Antibody substitutions against an isochorismatase-like domain-containing protein

The site on this isochorismatase-like domain-containing protein is built largely from loops, with acidic side chains interspersed among aromatic ones. An antibody Fv must cover the nonpolar surfaces without stranding carboxylates or backbone groups away from water and hydrogen-bond partners. All structures and outcomes here are computed predictions, with nothing measured at the bench.

Target sequence: MNTKALLIVDWEKEWTDTKSDYFVGDLANATVKINKLIAFCRAGGYKIIFIKHVERGSEDAFVENSKNVEFIDGLNIKKSDTIITKYKISPFFKTNLDAKLKGIKKVVVAGILTNLCVRSTVQDAYDRDFEIVLVKDCCKAFDDETHRFTIKDLKATRDKIEFLNLKEFIE

Starting Fv: VH: EVQLVQSGAEVKKPGESLKISCKGSGYIFTSGYIGWVRQMPGKGLEWMGIINPSNDAIRYSPSFQGQVTISADKSITTAYLQWSSLKASDTAMYYCARYSVSTGLDYWGQGTLVTVSS VL: DIVMTQTPLSSPVTLGQPASISCRSSQSKQTELGRDTVSWLQQRPGQPPRLLIYDVSNRFSGVPDRFSGSGAGTDFTLKISRVEAEDVGVYYCMQHIHMKITFGGGTKVEIK

Predicted structure:
Amino acid sequence: MNTKALLIVDWEKEWTDTKSDYFVGDLANATVKINKLIAFCRAGGYKIIFIKHVERGSEDAFVENSKNVEFIDGLNIKKSDTIITKYKISPFFKTNLDAKLKGIKKVVVAGILTNLCVRSTVQDAYDRDFEIVLVKDCCKAFDDETHRFTIKDLKATRDKIEFLNLKEFIE
Amino acid sequence: EVQLVQSGAEVKKPGESLKISCKGSGYIFTSGYIGWVRQMPGKGLEWMGIINPSNDAIRYSPSFQGQVTISADKSITTAYLQWSSLKASDTAMYYCARYSVSTGLDYWGQGTLVTVSS
Amino acid sequence: DIVMTQTPLSSPVTLGQPASISCRSSQSKQTELGRDTVSWLQQRPGQPPRLLIYDVSNRFSGVPDRFSGSGAGTDFTLKISRVEAEDVGVYYCMQHIHMKITFGGGTKVEIK
């Protein structure tokens, strides 16, 4: 019976496509970190949940059924893991995520973008009284200034969230 | 006090190579991007491309893809714009500017005038 | 590709009087994960550009309050409430989404 969950938000190919307006960069090293986080959580009995973002009706970005909405190559996803598809910035909005978190008391959050979908995930989990860890070096924004500002703002406005680096979390 | 200081003016001949520099100071260099902008004599601004110095991710404008090379050396907080073979049509002012997602091109270098003539 | 159209191309203004510059984008991009935004640059004669207004309406550090920006969708405006001699130059709008940048053609402001 799982009481803890790991949420990996939007770890998809769109962010790595140099032709995309949403190109963030090469995420190979970041994916190695994500896989370490997954391995630690899996060994700790966490429920592993992958969030997939899709823009319904888009011909431009996050196109439904395109290669770019697939998870980034090398991501350690298993058949037993849960996948939640979302169409808005919060993975809780009109999805089965609430049902998949029944019995869960603590959520660990990582993913893309720190200031949007990750932030929305954390804020909606906070309003649901989850214990929350944001693994900050397993999150990405378009630039480091935006990433750091988001962390600063969440700390100032949400007093019961833990903000840890991967090393701090797994020790 | 964010500052971007560019290398000095260049007078070159067609076919020569050139590498111009943009040194950032007064901020964490890897916290933002460096973009390059061309301004041909008497003309407006043209975006050439942009680099993230933290991971060397580069996006070129389609008009400049394959025409120039953008690079950075974060150990000396410097970005570069490079031509392997200059053309007379490369005569222009070249600016570097810091890019932030929220503000766009917010701090600008003083410009490097490149003159290519036979 | 996005095209930014500025009007007027030239704006002769009496010293102390207001000036207004318009910028129209051929399209506005928005998804749940991001949207474009518009900034305004000033380029005084012989100088590099400098940022005046970002995210449509926010004045950048050190920019006088006589400069203001407004707009929505594809239509944006830069206003100078009382033109001063140092405001002579070319003004550019700029639309950007992440690592993609498009400049307007520029508007020359001059004292008549």

Numbering runs sequentially along each chain and follows no antibody scheme. Each mutant is made from and compared with the incumbent, the best design so far.

1. This mutant has heavy-chain S to A at position 54 and light-chain E to N at position 32. The serine grazes target D144; the glutamate contacts target H53 and E55 and forms a salt bridge with K88. It ranks about the same, and the incumbent stays. The alanine has no stable contact, while the asparagine trades the salt bridge for hydrogen bonds to target E55 and the Y87 backbone, perhaps an even exchange.

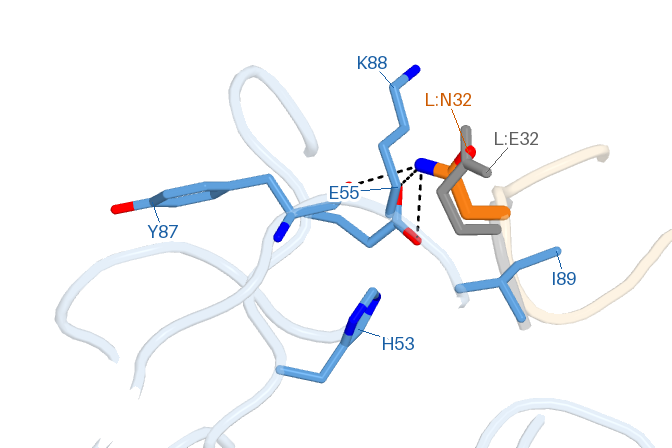
Light-chain E to N at position 32 is shown with target H53, E55, Y87 and K88, the old side chain gray, the new orange and the target blue. Only one of the repeated predictions is pictured each time, with dashes for its possible hydrogen bonds; the text follows the consensus of the predictions, so the two can differ.

2. Heavy-chain V to T at position 101 accompanies light-chain L to T at position 33. The valine rests on target F142 and D143, the leucine among target W15, H53, F62 and C117. The mutant ranks far worse. No reliable pose emerges; a small polar residue may fill the leucine's aromatic pocket poorly, though either substitution could be responsible.

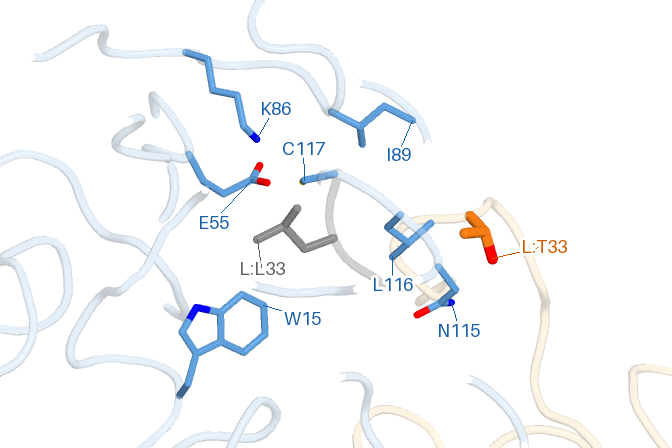
Light-chain L to T at position 33 is overlaid on the incumbent's pose near target W15, L116 and C117.

3. The substitutions are heavy-chain A to M at position 57, which lies against target F23, and light-chain K to Y at position 100, which pairs with target D21. Together they rank far worse. The complex is too uncertain to read, leaving crowding and the removed positive charge as possible causes.

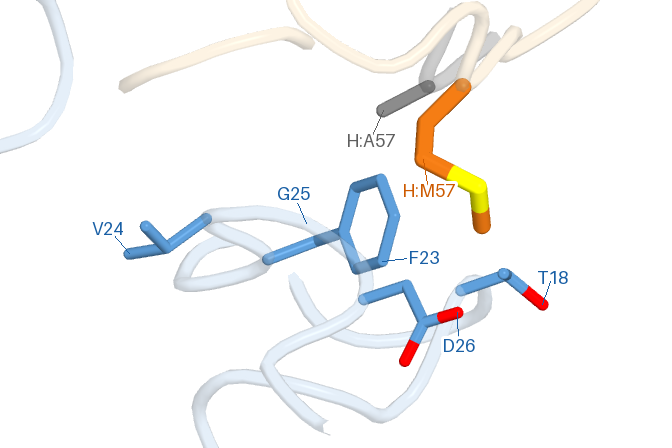
Heavy-chain A to M at position 57 appears with target T18, F23 and V24.

4. Heavy-chain S to I at position 102 comes with light-chain G to L at position 34. The serine has no persistent contact, and the glycine skims target Y22 and L116. This pair ranks far worse. The Fv cannot be placed reliably, possibly because the light-chain loop lacks room for a side chain there.

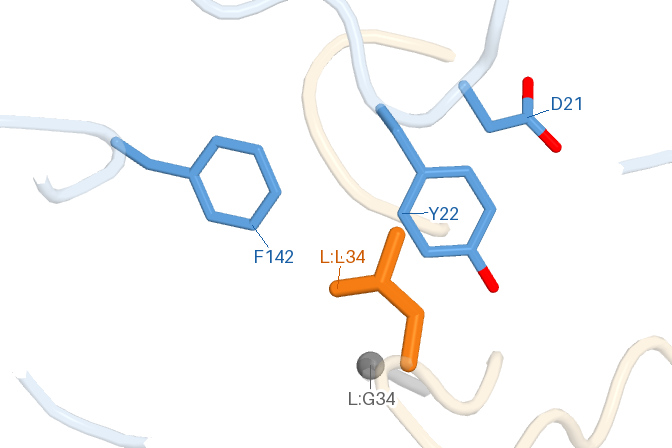
Light-chain G to L at position 34 appears with target D21, Y22 and F142.

5. The sole substitution is light-chain K to R at position 100, where lysine forms a salt bridge with target D21. The mutant ranks better and becomes the incumbent. Arginine keeps the bridge and also lies against D21, suggesting that its broad guanidinium group fits this aspartate more closely.

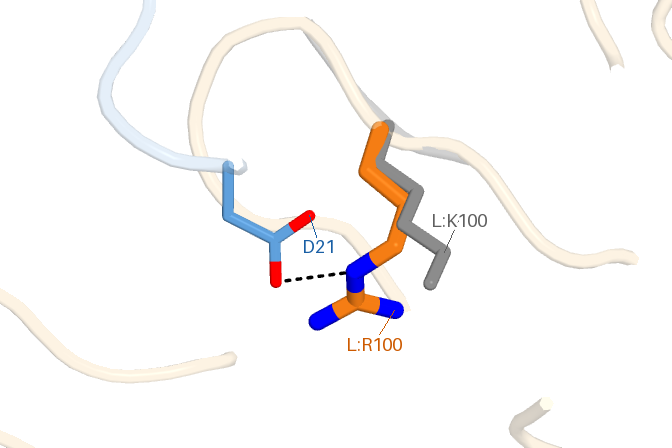
Light-chain K to R at position 100 is shown beside target D21.

6. The heavy chain takes I to V at position 28 and N to D at position 55. The isoleucine brushes target R148, the asparagine target V24 and G25. The ranking is essentially unchanged, so neither is kept. Valine makes no lasting contact, and aspartate gains a salt bridge to target K140 that may only repay the cost of shedding water.

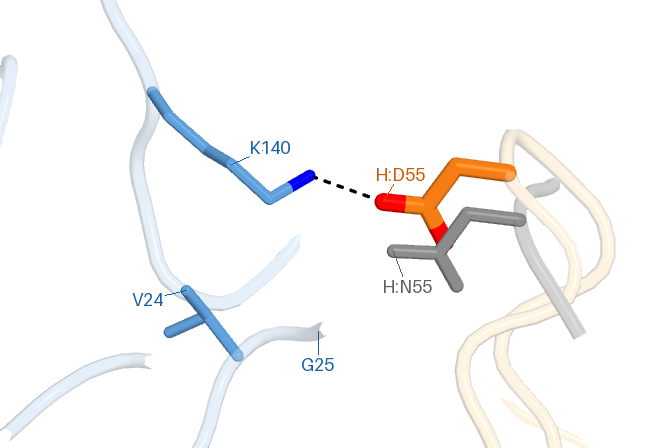
Heavy-chain N to D at position 55 appears with target V24, G25 and K140.

7. Heavy-chain S to T at position 100, in light contact with target D143 and E145, joins light-chain L to K at position 33, in the target pocket of W15, H53, F62 and C117. The result ranks far worse. There is no dependable pose; burying a charge among those rings is a plausible cause, but is not isolated.

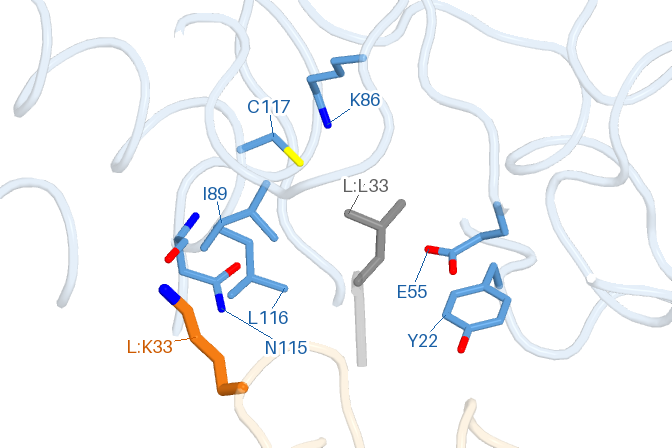
Light-chain L to K at position 33 is overlaid on the incumbent's pose near target Y22, E55, L116 and C117.

8. The heavy chain receives R to L at position 59 and L to F at position 105. The arginine bonds to the target S20 backbone and pairs with D21; the old leucine has no regular target partner. Ranking better, this mutant takes over. Heavy-chain L59 settles on target T18 and F23, heavy-chain F105 stays out of steady contact, and light-chain R100 gains a hydrogen bond to the target T18 backbone. Nonpolar packing may outweigh the lost contacts, though the phenylalanine could act within the Fv.

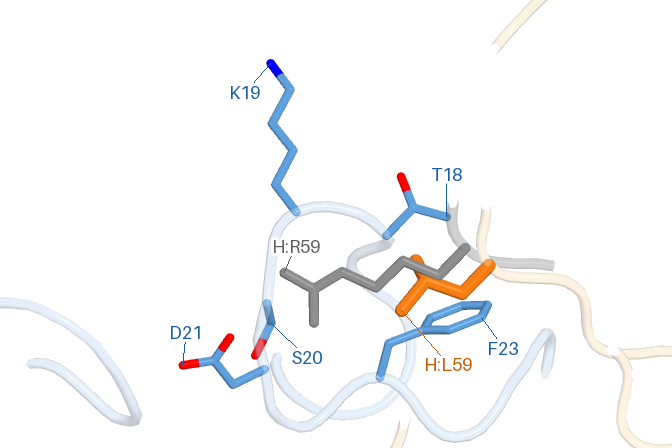
Heavy-chain R to L at position 59 appears with target T18, S20, D21 and F23.

9. This mutant combines heavy-chain S to E at position 100 and light-chain H to M at position 98. The serine borders target D143 and E145; the histidine leans on target Y22 and F142. It ranks far worse. Without a trustworthy structure, repulsion between carboxylates and loss of ring packing both remain conjectures.

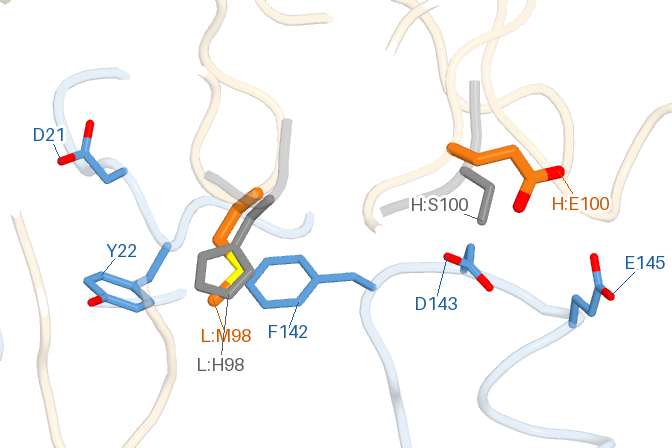
Light-chain H to M at position 98 and heavy-chain S to E at position 100 appear with target Y22, F142, D143 and E145.

10. Heavy-chain S to N at position 31 alters a residue that hydrogen-bonds, backbone to backbone, with target D144 and E145. The mutant ranks roughly level, and serine stays. Asparagine bonds to target R148 instead, apparently an exchange of similar worth.

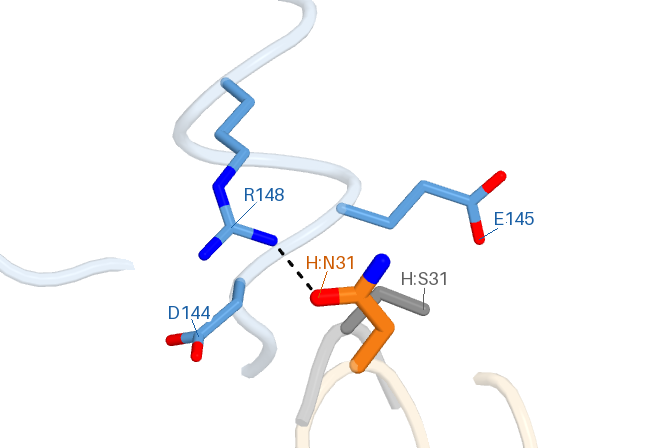
Heavy-chain S to N at position 31 appears with target D144, E145 and R148.

11. The light chain takes L to P at position 33 and G to A at position 34. The leucine occupies the aromatic pocket, now also touching target L116, and the glycine backbone bonds to target Y22. These substitutions rank far worse. No credible pose results; both restrict backbone geometry and may distort the loop.

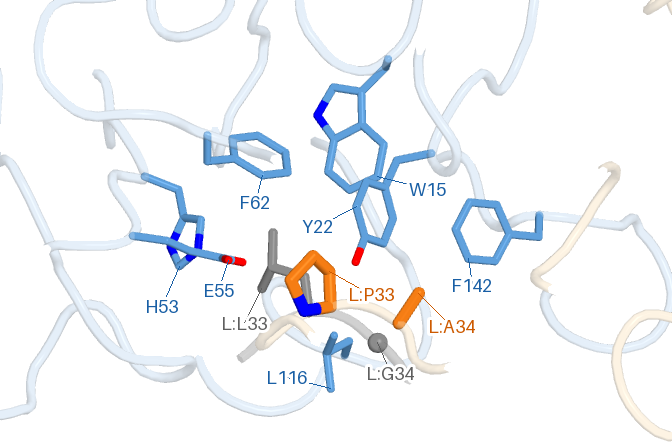
Light-chain L to P at position 33 and G to A at position 34 appear with target W15, Y22, H53 and F62.

12. The heavy-chain substitutions are S to G at position 31, Y to F at position 33, S to R at position 102 and D to Q at position 106. The first site bonds to the target backbone at D144 and E145; the tyrosine covers target F142 and D143 and bonds to the F142 backbone; the others lack steady contacts. The mutant ranks better, and all four are carried forward. The glycine retains the E145 bond, the phenylalanine retains the packing, and the other two still have no partner. Heavy-chain N52 takes over the F142 bond, while heavy-chain R98 gains a salt bridge to target E145. Removing the aspartate may free R98, but no single substitution can be credited.

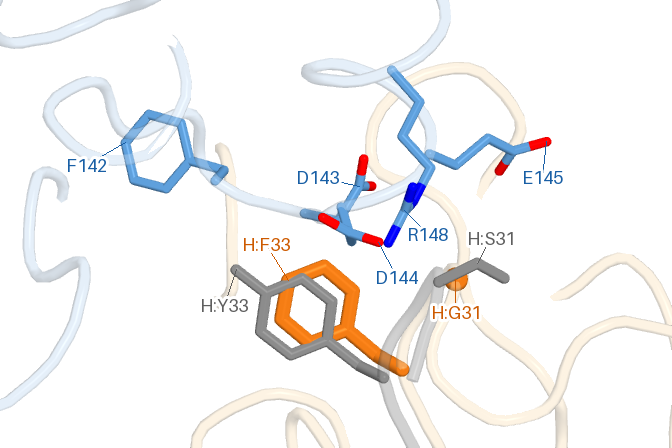
Heavy-chain S to G at position 31 and Y to F at position 33 appear with target F142, D143, D144 and E145.

13. Light-chain T to F at position 31 replaces a residue that hydrogen-bonds to target Y22 and nestles against Y22 and E55. This one ranks worse. The ring touches target Y22 and D60, but both this position and light-chain G34 lose their hydrogen bonds to Y22. A larger residue probably disturbs that polar fit.

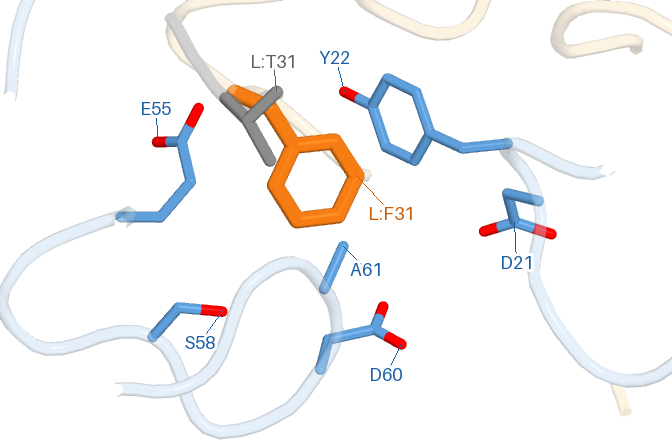
Light-chain T to F at position 31 appears with target Y22, E55 and D60.

14. Heavy-chain N to Y at position 52 and R to H at position 98 join light-chain T to K at position 31 and H to V at position 98. The old residues engage, respectively, the target's F142 backbone, E145, Y22 with E55, and Y22 with F142. The combination ranks far worse. Tyrosine moves to target D143 and D144, histidine loses the E145 bridge, and valine keeps only F142. Lysine gains salt bridges to target D21 and D60 but lacks the Y22 hydrogen bond. The new charge pairs seemingly cannot offset such widespread losses.

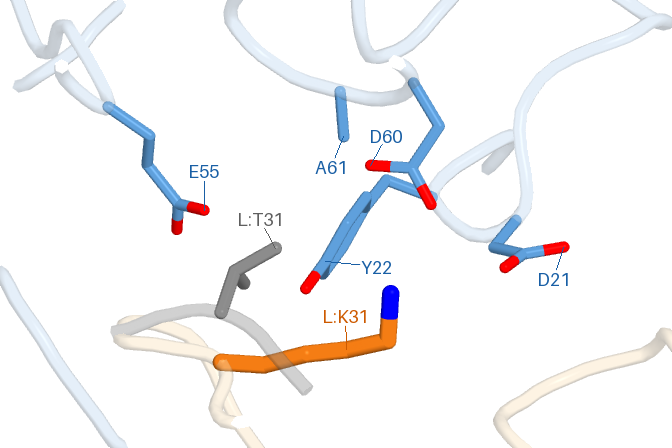
Light-chain T to K at position 31 appears with target D21, Y22 and D60.

15. Heavy-chain V to H at position 101, now just grazing target F142 and D143, is paired with light-chain L to I at position 33, in the aromatic pocket. The mutant ranks worse. Histidine bonds to target D143 and touches T146; isoleucine gains target Y22 but loses C117. Light-chain E32 also comes close to the like-charged target E55. Isoleucine's earlier branching may shift the loop, although histidine could share the blame.

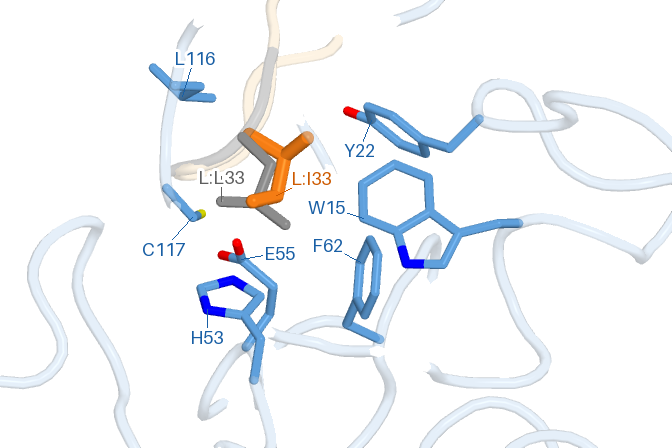
Light-chain L to I at position 33 appears with target W15, Y22, H53, F62 and C117.

16. The heavy chain takes S to T at position 54 and I to V at position 58, which skirt target D144 and F23 respectively. The pair ranks worse. Both contacts remain marginal and heavy-chain L59 regains target F23, so the contacts do not explain the decline.

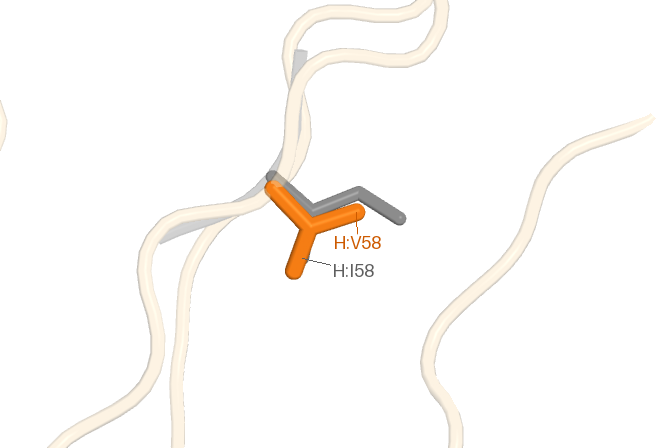
Heavy-chain I to V at position 58 is shown with no target residue near enough to draw.

17. This mutant has heavy-chain Y to M at position 99 and V to Y at position 101. The old tyrosine has no consistent target contact, and the valine brushes target F142 and D143. It ranks better and replaces the incumbent. Methionine finds no partner, but the new tyrosine's backbone bonds to target D143 and heavy-chain S100 bonds to target E145. This suggests a better-seated loop, to which either substitution could contribute.

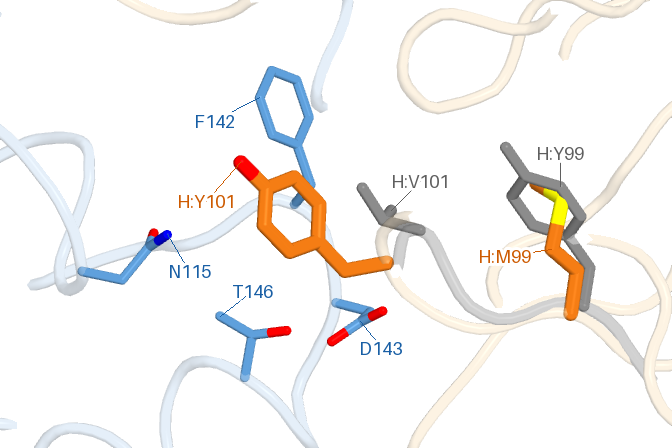
Heavy-chain V to Y at position 101 and Y to M at position 99 appear with target N115, F142, D143 and T146.

Mutant 17 is the best design overall and ranks far better than the start, with a confidently predicted interface. It carries the substitutions of mutants 5, 8, 12 and 17.

Final Fv: VH: EVQLVQSGAEVKKPGESLKISCKGSGYIFTGGFIGWVRQMPGKGLEWMGIINPSNDAILYSPSFQGQVTISADKSITTAYLQWSSLKASDTAMYYCARMSYRTGFQYWGQGTLVTVSS VL: DIVMTQTPLSSPVTLGQPASISCRSSQSKQTELGRDTVSWLQQRPGQPPRLLIYDVSNRFSGVPDRFSGSGAGTDFTLKISRVEAEDVGVYYCMQHIHMRITFGGGTKVEIK

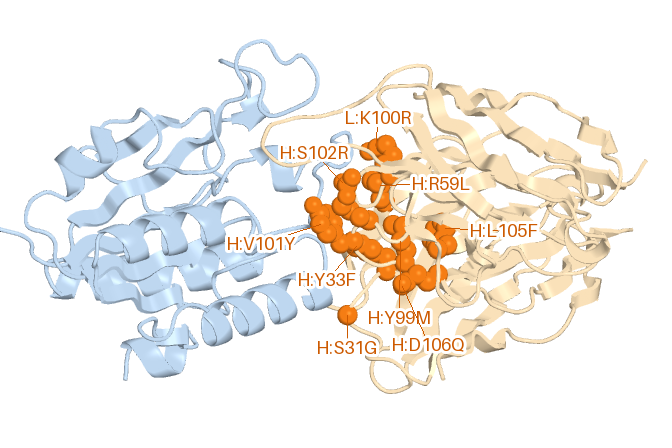
The final complex is shown with the target pale blue, the Fv pale orange and side chains that differ from the start as orange spheres.

On the light chain, the predictions favor leucine at position 33 in the target pocket of W15, H53, F62 and C117, with a small hydrogen-bonding threonine at 31 and glycine at 34 holding target Y22. They also favor light-chain H98 against target Y22 and F142, and arginine over lysine at light-chain position 100, facing target D21. Among these, only positions 31 and 100 are tested by lone substitutions.

On the heavy chain, the favored designs follow the target from F142 to E145, using an aromatic ring at position 33, backbone hydrogen bonds from 31 and 101, neutral polar residues at 52 and 100, and arginine at 98. Nonpolar heavy-chain A57 and L59 cover target F23 and T18.

The predictions argue against polar, charged or proline residues in the pocket, added bulk on the light-chain loop beside target Y22, and an acid facing target D143 and E145, though most of that evidence comes from combined substitutions. An extra salt bridge does not by itself ensure better predicted binding, especially when existing packing and hydrogen bonds are lost with it.